Nanobody substitutions against head decoration protein

The target was head decoration protein: MAEITRDINYTTENELVIGVDAKTSNVLPTTATAYKRGDVVVVDGATNVATHPETATGYHAIIAQDVSVEQATSHAASGIEIPVYVGGEFNAFECSVNGTKLDKAGRLLARAYATNAGLSLTLKLPAGIEDK

The starting nanobody, numbered sequentially rather than by an antibody scheme: QVQLVESGGGLVQAGGSLRLSCAASGYTSSISLVGWYRQAPGKERELVAGINRSGDFTYYADSVKGRFTISRDNAKNTVYLQMNSLKPEDTAVYYCAAIKSLGTSFGYWGQGTQVTVSS

Predicted structure:
């Protein structure tokens, strides 16, 4: 399948989603913070509210789209959810905590956490790429 | 500012045990995860174990799984690395390191403690 939706003017950024089996869900944002596509987030099981973890551990989901502070605040007040990934394979180089991409140590920890916790998320390095 | 001080290193025979301690002082509430790195001569630093603030997540490198145990005592702001069944290849300088809250990288480092395992 080929869709020409990208050109040089819209960046050549790496793809966050690596496979075809990404599973989505919806979560409530909280106020006074932004969410960036690729952010790992903690989801409260009782409230369905997504928050930023302290490190790339303890997370349950990956943010699927950028949400500004203003949008997050408005959505939190209105009960409007934002999309997240809860399953599938993801490029560890495109994952972040609160908008900051993970370094080598962070990627190692995030990958180990997903495996140890038995998440349906798998963080991978692109084929043939060494984590440096 | 956070300061990390390692202790417990030394010389031990293969098969033996050591317990390393990492005592934290300063703004310790800013620490979200503590890790132990090791660096042997001519090698890159390797993260061998880590533990988050709550203690509900631990990490171990494959080379030390089943032999090393990381733990923490939050009342003492201290993280421990229990190293059992030591091998000569575990010989290295061991560094305690910490990630700040909402950080993605190790930003605080101790001075290191030597562990030497004789065959």
């Amino acid at each position: 399948m080929a869709e020409i939706t990208r050109d040089i003017n819209y960046t050549t950024e790496n793809e966050l989603v690596i496979g075809v089996d990404a599973k989505t869900s919806n979560v409530l944002p909280t106020t006074a913070t932004a969410y960036k596509r690729g952010d790992v987030v903690v989801v409260d099981g009782a409230t369905n509210v997504a928050t930023h973890p302290e490190t790339a551990t303890g997370y349950h989901a990956i943010i699927a789209q950028d949400v500004s502070v203003e949008q997050a605040t408005s959505h939190a007040a209105s009960g409007i959810e934002i999309p997240v990934y809860v399953g599938g394979e993801f490029n560890a180089f495109e994952c972040s905590v609160n908008g900051t991409k993970l370094d080598k140590a962070g990627r190692l920890l995030a990958r180990a956490y997903a495996t140890n916790a038995g998440l349906s998320l798998t963080l991978k390095l692109p084929a043939g790429i060494e984590d440096k | 500012q956070v300061q990390l001080v390692e202790s417990g290193g030394g010389l031990v025979q293969a098969g033996g045990s050591l317990r390393l301690s990492c005592a934290a002082s300063g703004y310790t509430s800013s620490i979200s995860l503590v890790g132990w790195y090791r660096q042997a001569p001519g090698k890159e630093r390797e993260l061998v174990a880590g533990i988050n603030r709550s203690g509900d997540f631990t990490y171990y490198a494959d080379s030390v799984k089943g032999r090393f145990t990381i733990s923490r005592d939050n009342a003492k702001n201290t993280v421990y690395l229990q190293m059992n069944s030591l091998k000569p290849e575990d010989t290295a300088v061991y560094y305690c390191a910490a990630i700040k809250s909402l950080g993605t990288s190790f930003g605080y480092w101790g001075q290191g403690t030597q562990v030497t395992v004789s065959s």

Every structure and effect described here was predicted, and none came from measurement.

Round 1 made Thr104Arg in the binder's CDR3, where threonine had rested against target Val97, Thr100 and Leu102. Predicted binding was far weaker, so the starting design remained the current lead. The variant could not be placed reliably on the target. A long, charged side chain probably suited this largely nonpolar patch poorly.

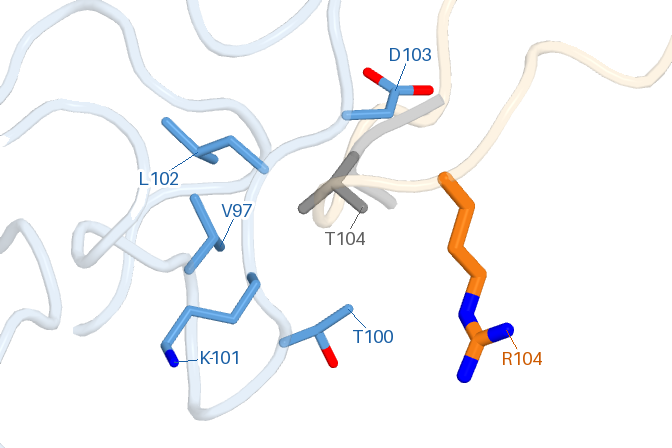
Thr104Arg, with the old side chain gray, the new one orange, and target residues including Val97, Thr100 and Leu102 blue. Each close-up shows one of several predicted models, with close polar atoms joined by dashes; the description keeps to bonds found in a majority of the models.

Round 2 tried Phe57Tyr in CDR2, whose phenyl ring had contacted target Thr57, Leu109 and Tyr113. The substitution was expected to hurt greatly. No dependable binding geometry emerged, but the added hydroxyl may have been hard to accommodate among these neighbours.

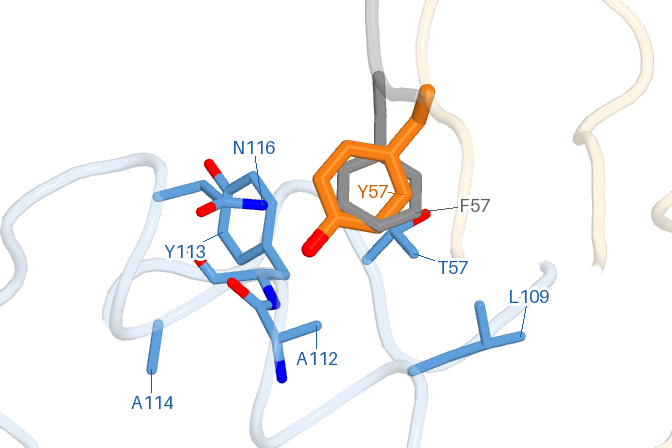
Phe57Tyr beside target Thr57, Leu109 and Tyr113.

In round 3, Phe57Val + Leu102Lys removed that ring and changed a CDR3 residue whose backbone had hydrogen-bonded to the backbone of target Glu54. Predicted affinity decreased sharply, and the new contacts were uncertain. Lost aromatic packing was a plausible cause, though the lysine could also have contributed.

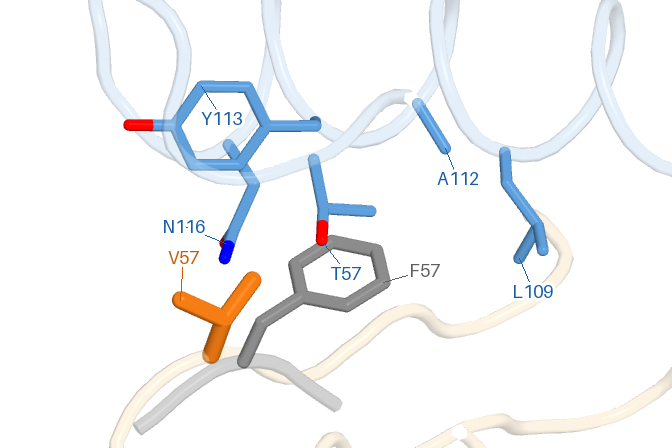
Phe57Val near target Thr57, Leu109 and Tyr113.

Round 4 combined Leu33Lys + Phe106Tyr. Leu33 in CDR1 had touched target Leu109, and Phe106 in CDR3 had touched Ala105 on the same target helix. The pair was far inferior by the score and gave no trustworthy complex. Both substitutions brought polar groups toward nonpolar side chains, which may have been costly.

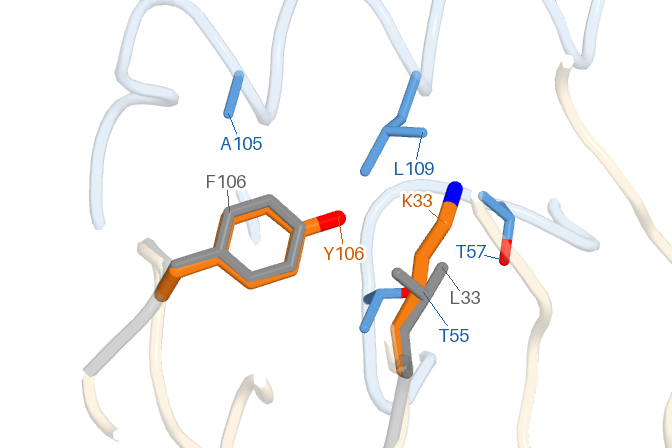
Leu33Lys + Phe106Tyr overlaid on the earlier design's pose, with target Ala105 and Leu109.

Leu33Phe + Phe57Leu, in round 5, exchanged the side chains of two binder residues that had both contacted target Leu109. Predicted binding was much weaker, with the binder's placement unresolved. Leucine may have failed to fill the space of the ring at position 57, but neither substitution was isolated.

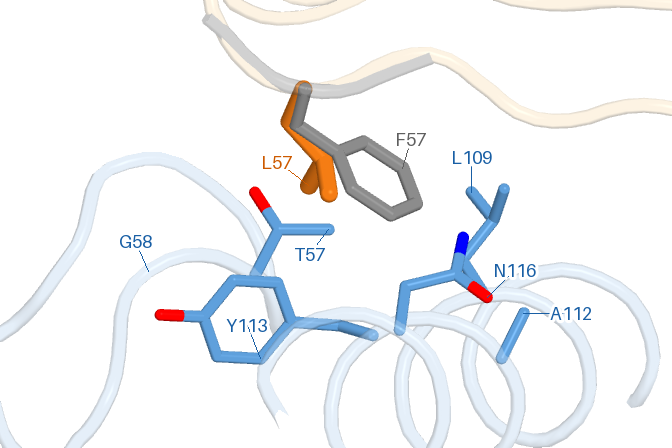
Phe57Leu overlaid on the earlier design's pose, with target Thr57, Leu109 and Tyr113.

Round 6 introduced Tyr59Val + Thr104Val. Tyr59 in CDR2 had lain against target Leu108, Leu109 and Ala112, while binder Thr104 had met the patch around target Val97. Together they were expected to hurt badly. Contacts could not be assigned, though valine at position 59 was perhaps too short to cover the helix.

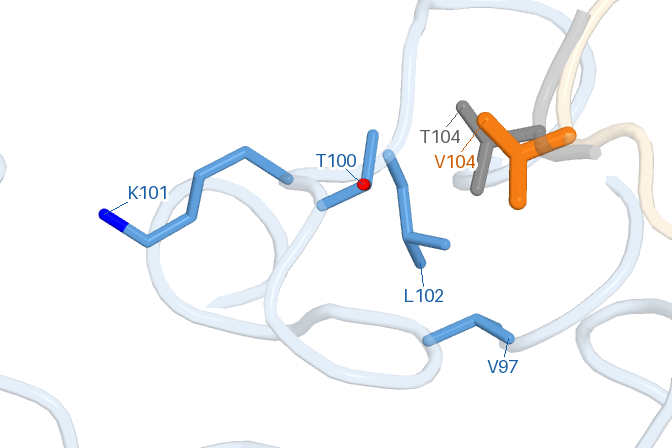
Thr104Val beside target Val97, Thr100 and Leu102.

Round 7 changed the threonine on that Val97 patch alone, with Thr104Pro. Predicted affinity decreased, although less steeply than in the preceding rounds. The modelled complex was unreliable. Proline restricts the backbone and removes an amide hydrogen, so it may have distorted CDR3.

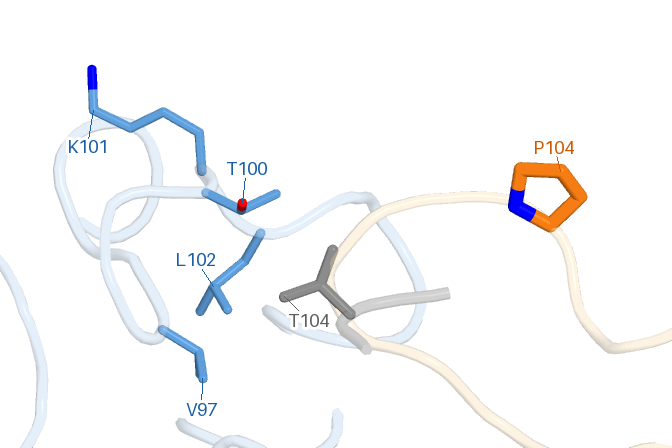
Thr104Pro superimposed on the earlier design's pose, near target Val97, Thr100 and Leu102.

Round 8 tested Ser32Lys + Gly103Leu. Ser32 in CDR1 had sat against target Glu54, and Gly103 in CDR3 had only grazed target Glu54 and Thr55. By the score the variant was far inferior, and it found no convincing orientation. Although lysine could in principle pair with glutamate, either larger side chain might have crowded this target loop.

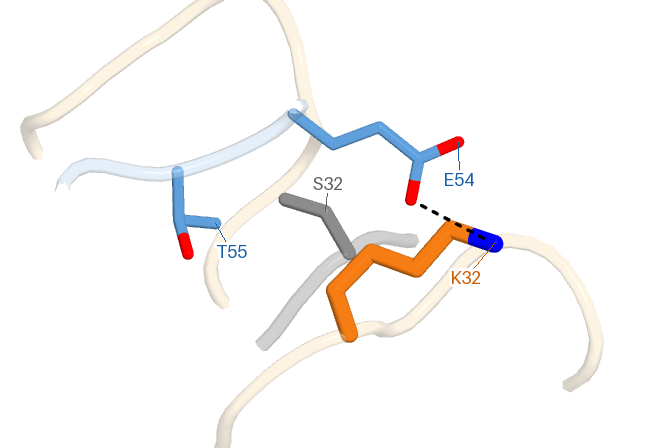
Ser32Lys next to target Glu54 and Thr55.

In round 9, Tyr59Phe + Ser101Arg altered the tyrosine on the target helix and a CDR3 serine at the fringe of target Glu54. Much weaker binding was predicted, without a clear arrangement of the chains. The missing hydroxyl, the bulky arginine or both could have been responsible.

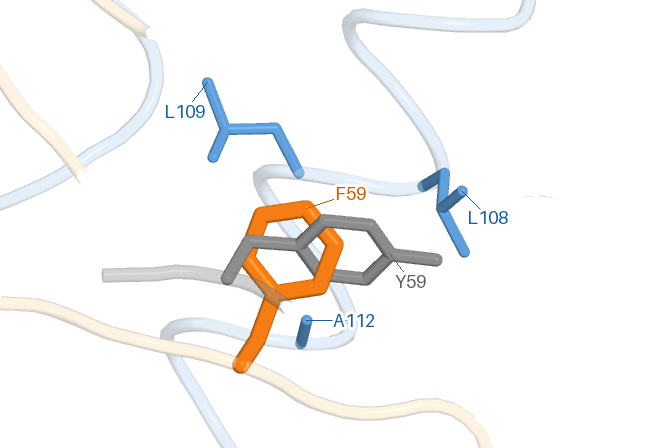
Tyr59Phe with target Leu108, Leu109 and Ala112.

Round 10 applied Phe57Tyr + Tyr59Ser to the CDR2 rings that had covered the target helix from Leu108 to Tyr113. Predicted affinity decreased greatly, and the interface was left undefined. Phe57Tyr had already been unfavorable alone, so the serine's share could not be judged.

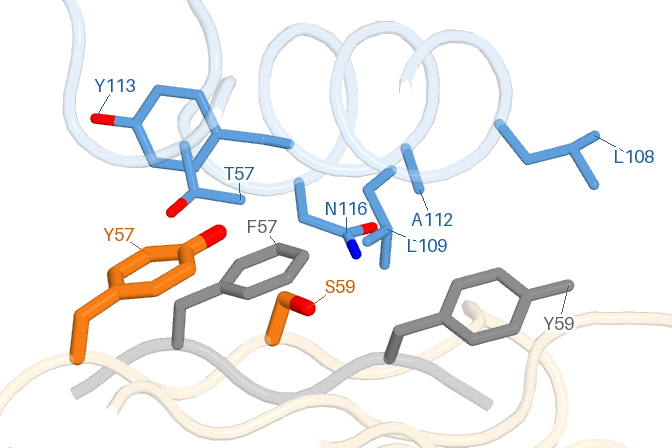
Phe57Tyr + Tyr59Ser alongside target Leu108, Leu109, Ala112 and Tyr113.

Round 11 made the single substitution Tyr59Asp, at the contact with target Leu108, Leu109 and Ala112. It was expected to hurt severely. No credible complex was obtained, but a short, charged group was probably a poor replacement for a ring on this hydrophobic surface.

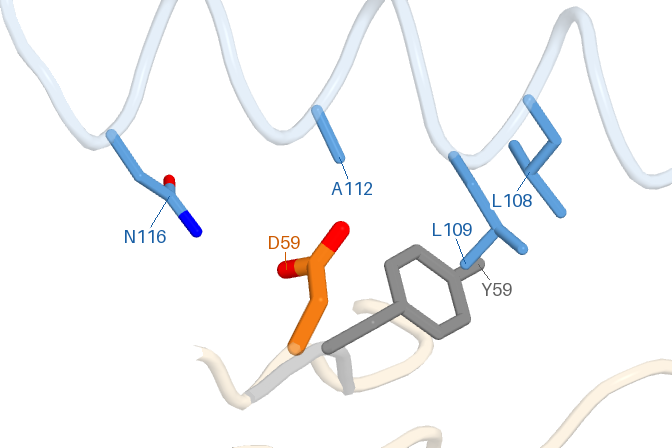
Tyr59Asp superimposed on the earlier design's pose, with target Leu108, Leu109 and Ala112.

Round 12 paired Thr58Gln + Ser105Tyr. Thr58 in CDR2 had formed a backbone hydrogen bond to target Asn116, and Ser105 in CDR3 had just brushed target Asp103. The variant was far inferior by the score to the current lead, still the starting design. Its contacts were too uncertain to explain why.

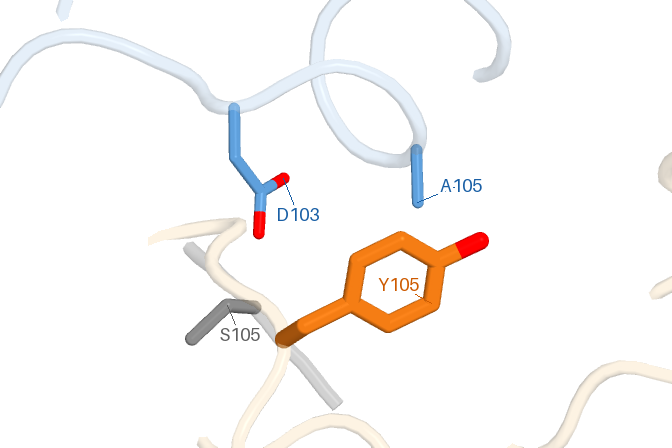
Ser105Tyr near target Asp103 and Ala105.

Round 13 brought together Leu33Phe + Thr104Val. The leucine had contacted target Leu109, and the threonine target Val97, Thr100 and Leu102. Predicted binding was stronger, and this variant became the current lead. Both new residues kept those partners, while binder Phe57 lost its contact with target Leu109. Phenylalanine may have covered Leu109 more fully, and valine, shaped like threonine but without the hydroxyl, may have better matched its nonpolar patch. Neither could be credited alone. Their appearance in rounds 5 and 6 suggested that Phe57Leu and Tyr59Val had caused those losses, or that these two substitutions depended on each other.

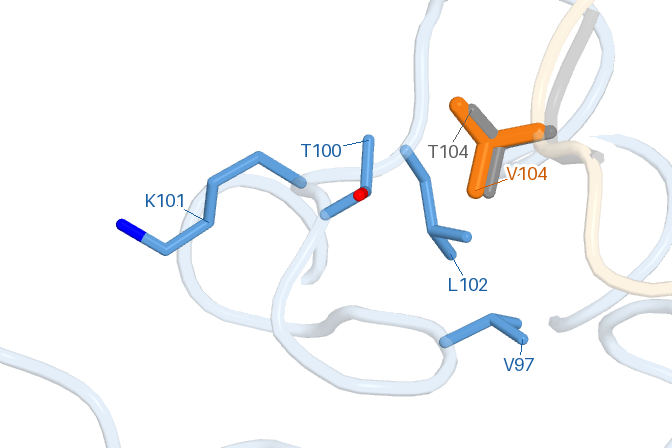
Thr104Val among target Val97, Thr100, Lys101 and Leu102.

Round 14 added Ile99Val to the current lead, shortening a CDR3 side chain that had leaned on target Thr55. Predicted affinity decreased steeply, so isoleucine stayed. The variant had no reliable placement. The lost carbon may have been needed to reach Thr55 or to support the binder's loop.

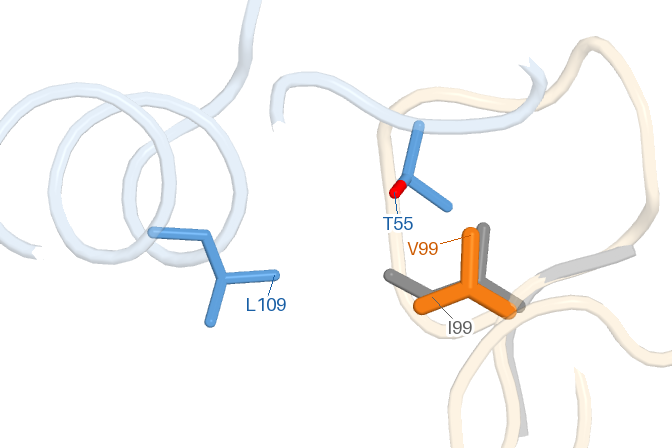
Ile99Val with target Thr55 and Leu109.

Round 15 made Asn52Arg in CDR2, where asparagine had scarcely reached target Thr57. The substitution was expected to help and joined Phe33 and Val104 in the current lead. Arg52 both hydrogen-bonded to Thr57 and lay against it. Its longer side chain, tipped with hydrogen-bond donors, probably bridged a gap that asparagine could not.

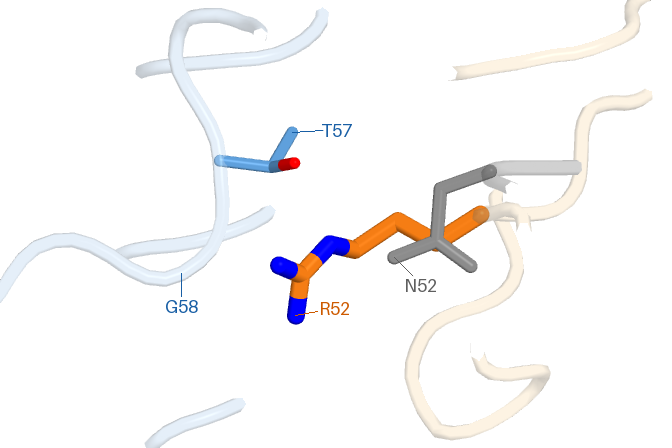
Asn52Arg beside target Thr57 and Gly58.

Round 16 tried Val104Ile in CDR3, where the current lead's valine touched target Val97 and Thr100. Predicted binding was far weaker, and valine was retained. Ile104 kept the contact with Thr100 but lost Val97, suggesting that the larger side chain could not settle into the same space.

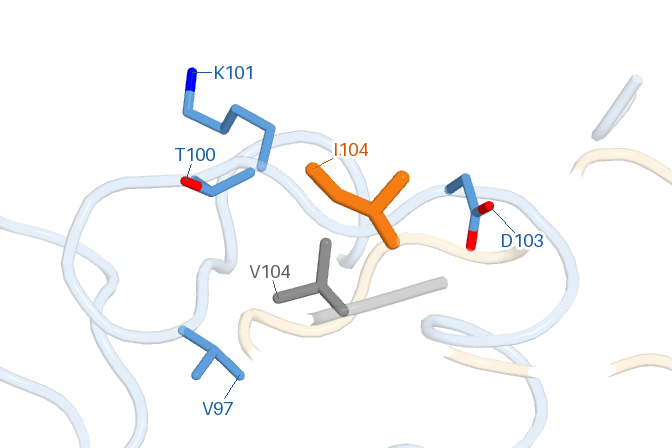
Val104Ile near target Val97 and Thr100.

The best design overall carried Leu33Phe + Asn52Arg + Thr104Val. It was far superior to the start by the score, and its interface was predicted with moderate confidence.

Its sequence was: QVQLVESGGGLVQAGGSLRLSCAASGYTSSISFVGWYRQAPGKERELVAGIRRSGDFTYYADSVKGRFTISRDNAKNTVYLQMNSLKPEDTAVYYCAAIKSLGVSFGYWGQGTQVTVSS

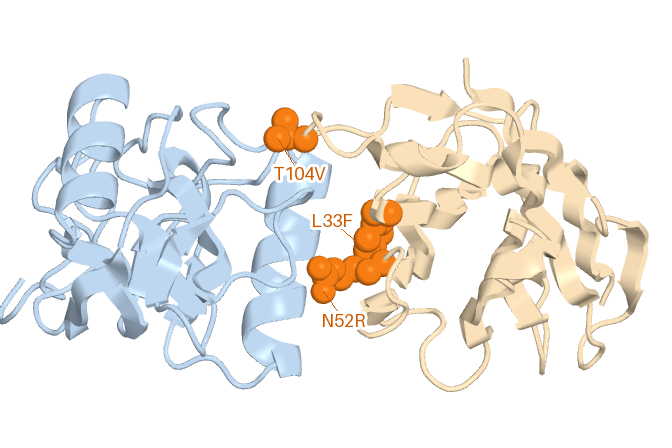
The whole final complex, with the target pale blue, the binder pale orange and side chains differing from the start as orange spheres.

The predictions favored hydrophobic, mostly aromatic cover for the target helix. Binder Phe33 met Leu109, framework Leu47 met Leu108 and Leu109, and Phe106 met Ala105. Binder Tyr59 spanned Leu108, Leu109 and Ala112, while Phe57 reached Ala112, Tyr113, Asn116 and the target loop residue Thr57. Along that loop, the favored design used long polar side chains, with binder Arg52 hydrogen-bonding to Thr57 and Arg53 forming a salt bridge with Glu54. Binder Ser32 and Ile99 added packing against Glu54 and Thr55 respectively. At target Val97 and Thr100, the preferred design offered the compact, nonpolar Val104.

The predictions argued against arginine, proline or isoleucine at binder position 104, tyrosine at 57, aspartate at 59 and valine at 99. Smaller aliphatic replacements for the CDR2 rings and more polar residues at 33 and 106 also fared poorly, though only tested in pairs. Overall they favored keeping rings on the helix, reaching the Glu54 to Thr57 loop with arginines, and matching side-chain size closely at the Val97 patch.